# A helical minibinder against an erythromycin biosynthesis CIII-like domain

The target was an actinomycete protein, or one domain of it, annotated as an erythromycin biosynthesis protein CIII-like C-terminal domain-containing protein. None of these binders was made or assayed: structures and binding effects alike were computed.

Target sequence: MNSLRSSYGLPPVEEFFDQVHSARKHLVLTSAEFDFPARMPAHVRYVGAVLDDPAWATTDTWSPPAGDGPLVLVALSSTFQDQASCLQRAIDALAELPVRGYVTTGPAIDPTALKAPDNVEVVAVAPHSQVLSHASAVITHAGHGTAVRALAAGVPVLALPHGRDQADNAIRISLRGAGTTLSRNASPAKIAAAVQRLLANPQYSAAAARLGEIIRRDAQAGDMIAELEEVGPRKPDSSILT

Starting binder, 73 residues: ETRREFYLKILYKFFEENDIAFDPFLSEEEIEIIFEFMDVFYDFAEENGDEESIEKSLQEFLFYFLKEFKARQ

In silico complex, binder last:
């Protein structure tokens, strides 16, 4: 490592890490002075999306697939151009693991276009909140709604971001210890190793559960406010809600 | 040069140009996390035909990551 770095004129790895540590304090001060506050509090976005399922997802007909391995949900955005190949790599990764895979393709991809091994079920749509209540890990693009639902369920996340906002969500998840991130182009071997790491290390699910408790509490507080406004001194007035 | 060697150069350049100390808690494991995200943003730039702006994209990522790194505690 260091001899190769020296031949390219790079500092030794240990010296590099020492330099990184010494620069920490000044960056923090500059960031504060550059005013990088969230334009909205993070919990505002989480509360708005956390517990909403589509109307079709409110049925009680869903049950987990048969078997006794941990359940891993794969839920990627249906709008990205390379979704099918990313889904197939995730399926191939789960084939390598002692898990039950559950894959939602979205309405745009026919589940039969994907090749699923015996341990993986592929469907077009599913009630993600119900699936997540049984899941041990989720592979997702880290869209805000899916990420927040996963954390609310205490489910650690492997993020495969497809856009900048999703990558920003993935950074927040990784920094809080509730998941890991890979490029959406990651090999099945890398994806399998990352999922195995999430399943083998209870600190990920513990962090997800701790964040989930906060998210659920905030969502419950928001629901109580909505309920009180609905049953106020008179029938709720639309001008009050505007 | 490999992507990892490129990422090291970008990370080193970022610290030099900012002349700003940050939290010394960046472990080798945290550096690996940074490199996985650099793959994400590198691939975004490549796929969008923005290869000339790859270094800029990685610098913007580093700025955002280290801001969020401080915010976690």
């Amino acid at each position: 490592m260091n001899s190769l770095r020296s031949s390219y004129g790079l500092p030794p790895v240990e010296e590099f890490f020492d330099q990184v540590h010494s620069a920490r304090k000044h960056l923090v001060l500059t960031s504060a002075e550059f005013d990088f506050p969230a334009r909205m509090p993070a919990h505002v976005r989480y509360v708005g999306a956390v517990l909403d399922d589509p109307a079709w997802a409110t049925t009680d007909t869903w049950s987990p697939p048969a078997g006794d391995g941990p359940l891993v949900l794969v839920a990627l955005s249906s709008t990205f151009q390379d979704q099918a190949s990313c889904l197939q790599r995730a399926i191939d990764a789960l084939a390598e693991l002692p898990v039950r895979g559950y894959v939602t393709t979205g309405p745009a991809i026919d589940p039969t276009a994907l090749k699923a091994p015996d341990n993986v079920e592929v469907v077009a749509v599913a009630p993600h909140s119900q699936v997540l209540s049984h899941a041990s890990a989720v592979i997702t693009h880290a869209g805000h709604g899916t990420a927040v639902r996963a954390l609310a369920a205490g489910v650690p996340v492997l993020a495969l971001p497809h856009g900048r906002d999703q990558a920003d969500n993935a950074i927040r998840i990784s920094l809080r210890g509730a998941g890991t991130t890979l490029s959406r182009n990651a090999s099945p071997a890398k994806i399998a190793a990352a999922v195995q790491r999430l399943l083998a290390n209870p600190q990920y699910s513990a962090a997800a559960a701790r964040l989930g408790e906060i998210i659920r509490r905030d969502a419950q507080a928001g629901d109580m406010i909505a309920e009180l406004e609905e049953v106020g001194p008179r029938k709720p007035d639309s001008s009050i809600l505007t | 040069e490999t992507r990892r060697e490129f990422y090291l150069k970008i990370l080193y350049k970022f610290f030099e140009e900012n002349d700003i100390a940050f939290d010394p808690f960046l472990s080798e494991e945290e550096i690996e996390i940074i490199f996985e995200f650099m793959d994400v943003f590198y691939d975004f730039a490549e796929e969008n035909g923005d290869e000339e702006s790859i270094e800029k994209s990685l610098q913007e990522f580093l700025f955002y990551f280290l801001k969020e790194f401080k915010a976690r505690q």

The binder rested on its second and third helices. From helix 2, Phe37 and Phe41 covered the target helix bearing Ala167, Ala170 and Ile171, while Val40 and Phe44 lay against the target loop around Pro161. Binder Glu36 and Glu47 formed salt bridges with target Lys190 and Arg184, and Asp43 hydrogen-bonded to target Ser183 and Asn185. Helix 3 laid mostly aromatic side chains over target Ile171 and Leu175. Each variant below carried substitutions in the best design so far, initially this one.

## I20V and E68S

Predicted binding of the I20V/E68S variant showed a loss relative to the starting design. Binder loop position 20 made no steady contact in either form. Glu68 had paired with target Arg172 and touched Ile171, whereas serine met only Leu175. The binder shifted, and its Tyr64 also lost a hydrogen bond to Arg172, so leaving that arginine unpartnered was a plausible cost.

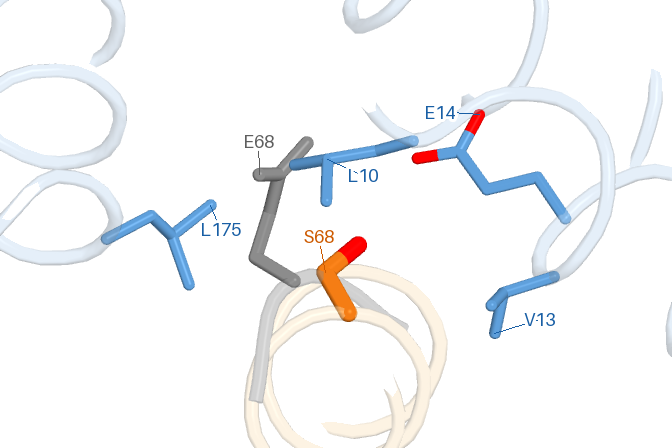
E68S with target Leu10, Val13, Glu14 and Leu175, the old side chain in gray, the new in orange and target residues in blue. In every panel, a dashed line is a polar contact in that particular model; only those that persist from model to model count as bonds in the text.

## F22Y and R72I

Following F22Y and R72I, modelled affinity decreased. Binder loop residue 22 stayed clear of the target. Arg72, in helix 3, had leaned on target Leu175, a contact that isoleucine lost as the pose moved. Its short, β-branched side chain may have lacked the reach.

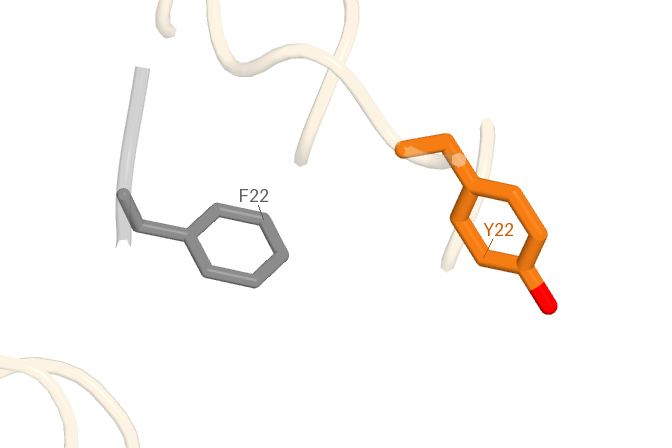
F22Y, with no target residue near enough to draw.

## Y12D and I20L

With Y12D and I20L, predicted binding stayed about level, and neither was kept. Binder position 12, in helix 1, remained outside the interface. Leu20 found target Phe16 in a shifted pose, without evident net benefit.

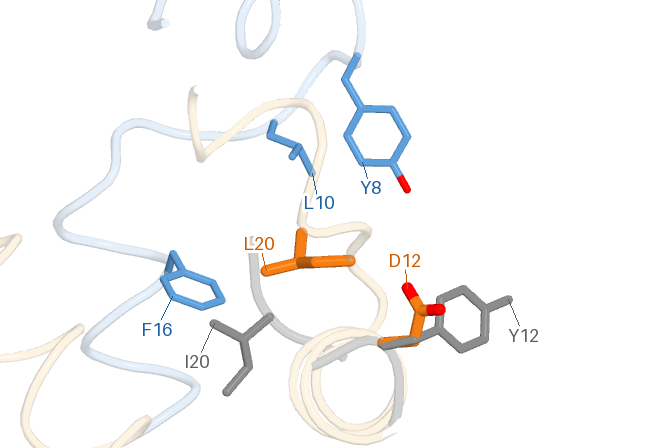
I20L and Y12D with target Tyr8, Leu10 and Phe16.

## F37W and F61W

Introducing F37W and F61W greatly lowered predicted affinity, and the variant could not be placed reliably. Binder Phe37 had nestled among target Ala170, Ile171, Ser174 and Thr181, with Phe61 also against Ile171. The larger indole rings may have crowded this patch, although neither was tried alone.

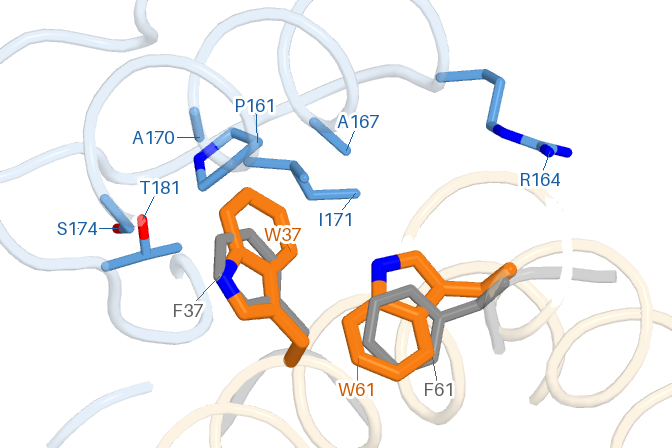
F37W and F61W laid onto the earlier pose, with target residues including Ala170, Ile171, Ser174 and Thr181.

## E36Q and E68D

E36Q and E68D sharply reduced computed affinity, leaving the binding position uncertain. The binder's glutamates had paired with target Lys190 and Arg172, respectively. Glutamine removed one charge and aspartate shortened the other's reach, but without a dependable structure the cause remained open.

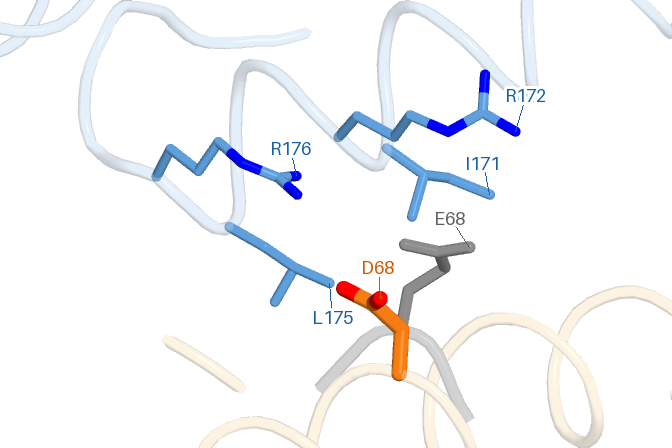
E68D laid onto the earlier pose, with target Ile171, Arg172, Leu175 and Arg176.

## F37I and F63L

For the binder carrying F37I and F63L, association was predicted to be strongly disfavored. It adopted a different pose, in which Ile37 retained only target Ile171 from the phenylalanine's pocket. Binder position 63 had no steady contact before or after, which pointed toward the missing ring at 37.

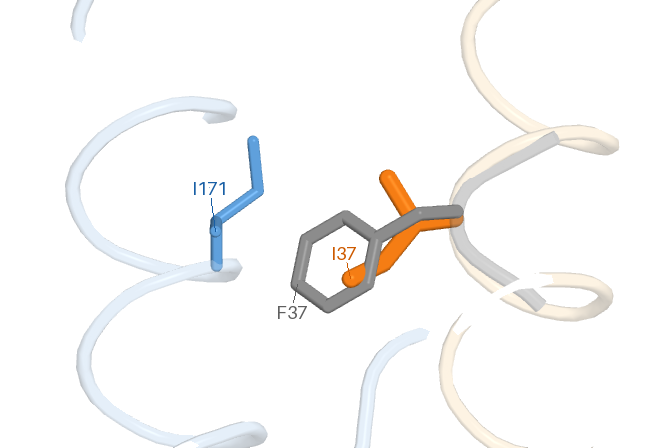
F37I with target Ile171.

## Y64F and F69L

The Y64F/F69L variant showed a predicted gain in binding and became the best design so far. In helix 3, Phe64 gave up the tyrosine's hydrogen bond to target Arg172, kept Asp168 and Ile171, and added target Phe36. Leu69 preserved the contact with target Leu175. The binder shifted, bringing its Ile20, Phe22 and Leu66 against target Ser22, Gln19 and Arg24. Broader packing may have outweighed the lost bond.

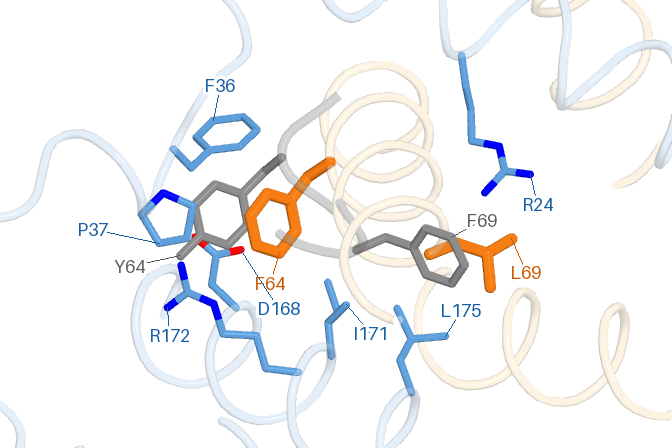
Y64F and F69L with target residues including Phe36, Asp168, Ile171, Arg172 and Leu175.

## D19Y and F25E

After D19Y and F25E, computed affinity fell below that of the best design so far. Both lay in a binder loop: residue 19 went from grazing target His26 to grazing Arg5, and residue 25 held no steady contact. Peripheral contacts with target Tyr8, Gln19 and Phe34 vanished as the binder moved, suggesting an indirect effect.

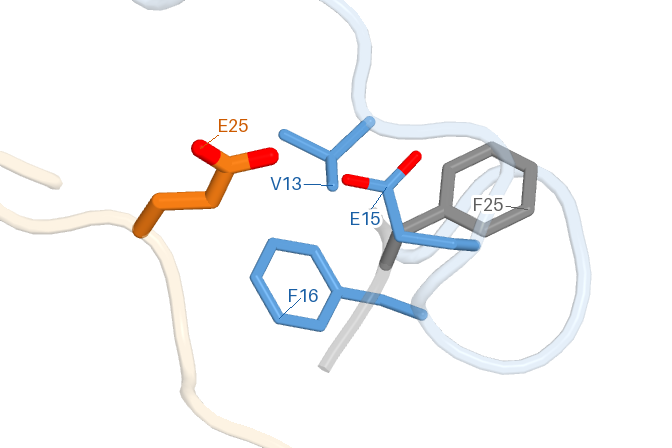
F25E with target Val13, Glu15 and Phe16.

## E5M and I31L

With E5M and I31L, predicted binding went down. In helix 1, Glu5 had hydrogen-bonded to target Tyr8, while methionine merely brushed Leu10. Leu31, in helix 2, gained target Phe16 and Phe17, but the shifted binder shed other contacts and brought its Arg4 near target Lys190. Repulsion between those positive charges may have contributed.

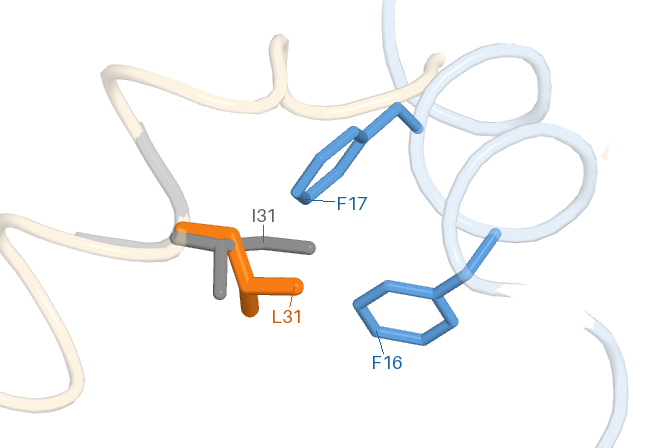
I31L with target Phe16 and Phe17.

## F25W and F44V

Introducing F25W and F44V lowered modelled affinity steeply. Binder residue 25 still had no steady partner. Phe44 had spread across target Pro161, His162 and Gly163, whereas valine only skimmed Ser183. Glycine leaves the backbone exposed to a flat ring, and valine was probably too small to cover it.

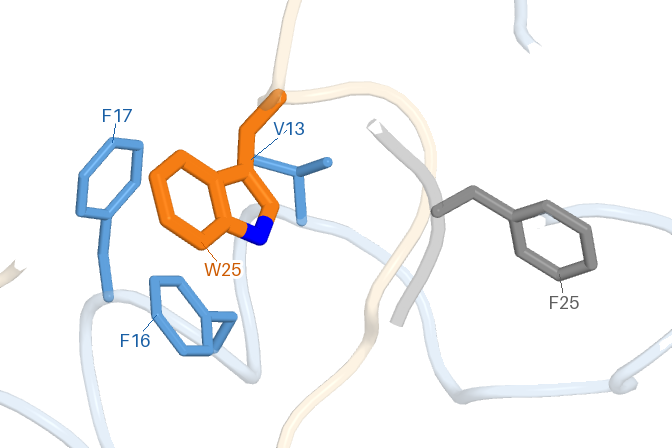
F25W with target Val13, Phe16 and Phe17.

## F25V and L26F

F25V and L26F left predicted affinity essentially unchanged and were not retained. Neither binder loop position engaged the target before or after. Contacts with target Tyr8, Ser22 and Phe34 lapsed, suggesting that these outlying interactions mattered little.

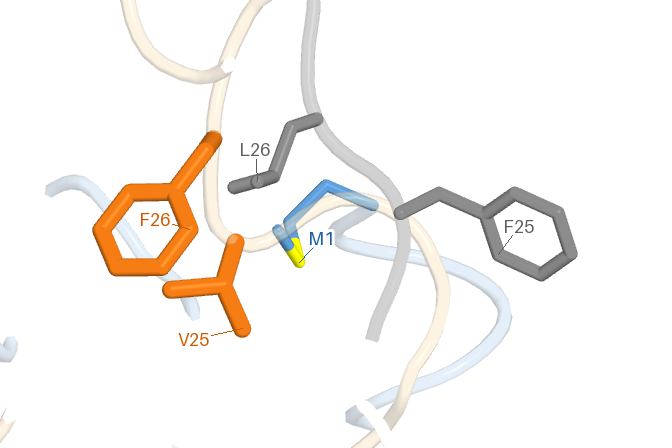
F25V and L26F with target Met1.

## F15M and F25Y

For the F15M/F25Y binder, computed association was on par with the best design so far, which stayed in place. Phe15, in helix 1, had touched target Val20 and Ala23. Methionine did not, and Tyr25 found no partner, so this edge of the interface also appeared dispensable.

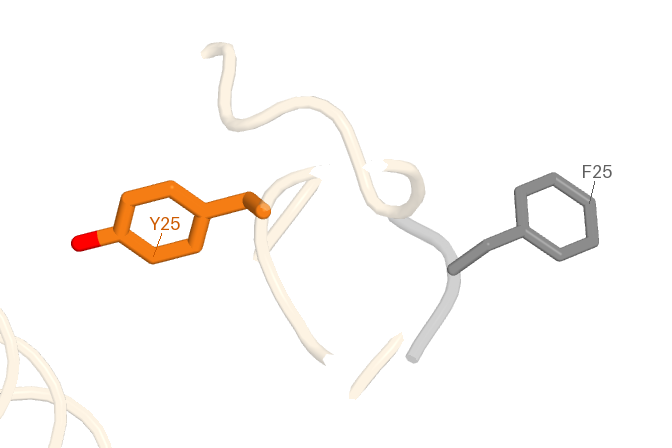
F25Y, with no target residue within drawing range.

## P24I and F37L

The P24I/F37L variant showed a large predicted loss of binding. Binder loop residue 24 remained off the target. Leu37 kept target Ala170, Ile171 and Thr181 but lost Ser174 in a shifted pose. Together with the tryptophan and isoleucine variants, this suggested a pocket matched to phenylalanine, though removing the proline could also have altered the loop.

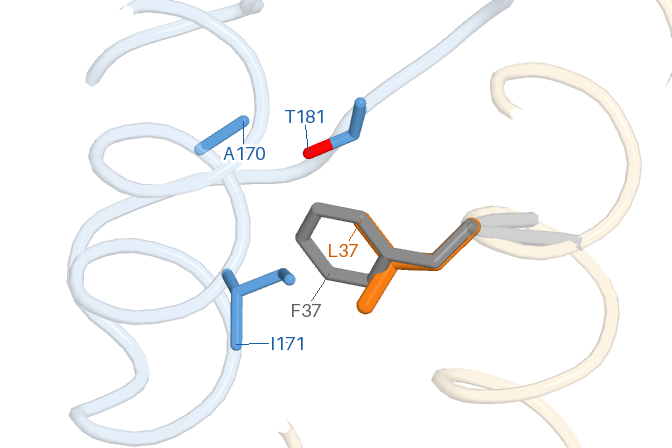
F37L with target Ala170, Ile171 and Thr181.

## E30T and R72L

Following E30T and R72L, predicted affinity increased, and both were carried forward. Binder position 30, in helix 2, made no steady contact. Leu72 held target Leu175 and added Arg176, while some helix 1 and loop contacts fell away. Removing a positive charge near Arg176 may have helped, but the earlier isoleucine variant had removed it too, so leucine's shape and helix preference probably counted as well.

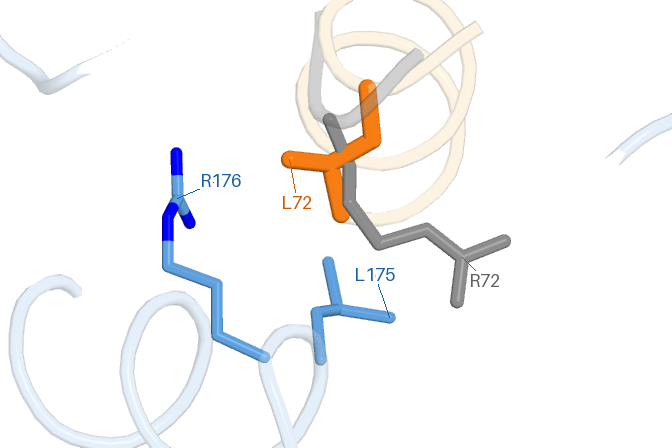
R72L with target Leu175 and Arg176.

## D23E and F44Y

With D23E and F44Y, modelled binding dropped far below the best design so far. Binder loop residue 23 stayed out of contact. Tyr44 retained target His162 but lost Pro161 and Gly163 as the pose shifted. The added hydroxyl may have unseated the ring from the loop that valine had also failed to cover.

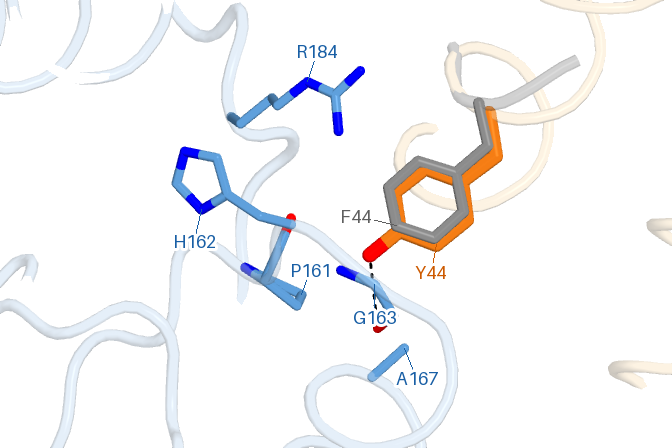
F44Y with target Pro161, His162, Gly163, Ala167 and Arg184.

## F41V and E47D

Introducing F41V and E47D greatly lowered predicted affinity. Binder Phe41 had lain against target Arg164 and Ala167, and valine reached neither. Asp47 preserved the salt bridge to target Arg184 and hydrogen-bonded to Asn185, making the lost aromatic packing the likelier cause.

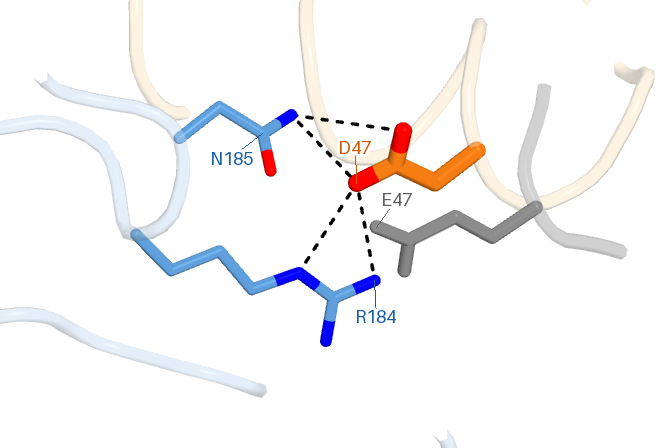
E47D with target Arg184 and Asn185.

## F15L and E36N

F15L and E36N raised computed affinity, and both were kept. Binder residue 15 had no steady contact in either form. Asn36 stayed against target Leu182 but surrendered the Lys190 salt bridge, while a shift let binder Glu32 pair with target Arg197. That pairing may have compensated. Position 36 evidently needed no charge here, so neutralization alone was a doubtful explanation for the earlier E36Q/E68D result.

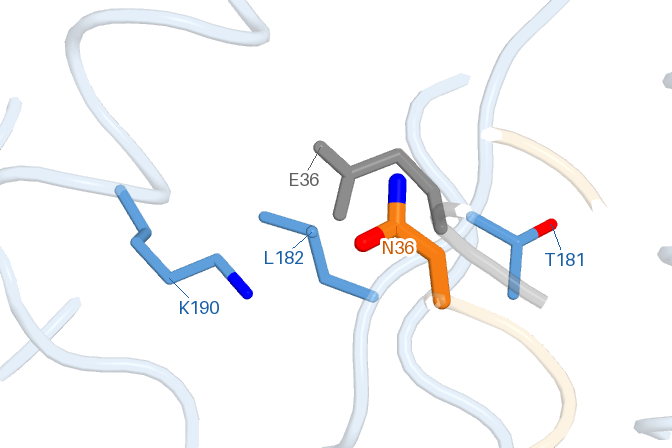
E36N with target Thr181, Leu182 and Lys190.

## What the target wants from a binder

The best design overall carried F15L, E30T, E36N, Y64F, F69L and R72L. It was predicted to bind far better than the start, with a confidently modelled interface.

Final sequence: ETRREFYLKILYKFLEENDIAFDPFLSEETIEIIFNFMDVFYDFAEENGDEESIEKSLQEFLFFFLKELKALQ

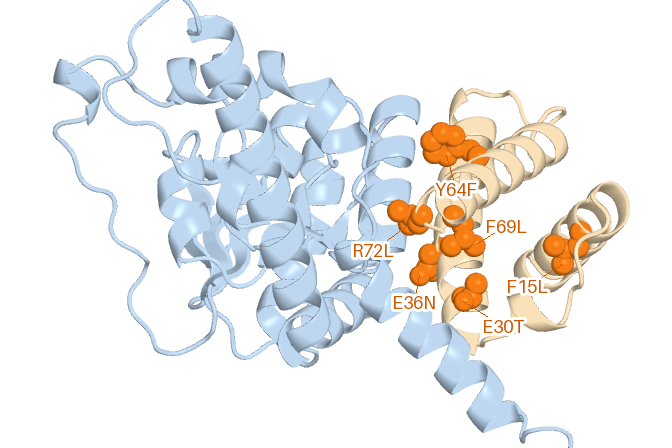
The final complex, with the target pale blue, the binder pale orange and side chains differing from the start as orange spheres.

The predictions favored phenylalanine at binder positions 37, 41 and 44, covering the target helix around Ala167 and Ile171 and the Pro161–Gly163 loop. On helix 3 they favored nonpolar side chains: Phe61 and Phe64 over target Ile171, and Phe65, Leu69 and Leu72 around target Leu175.

The target's basic rim suited acidic partners. In the final model, binder Glu32, Asp39, Glu47 and Glu68 paired with target Arg197, Lys190, Arg184 and Arg172, respectively, and binder Asp43 hydrogen-bonded to Ser183 and Asn185.

The predictions argued against resizing or hydroxylating the helix 2 rings, shortening Glu68, or placing isoleucine at 72, while extra contacts from helix 1 and the adjoining loop brought no consistent gain. Because substitutions always came in pairs, each of these single-position preferences remained an inference.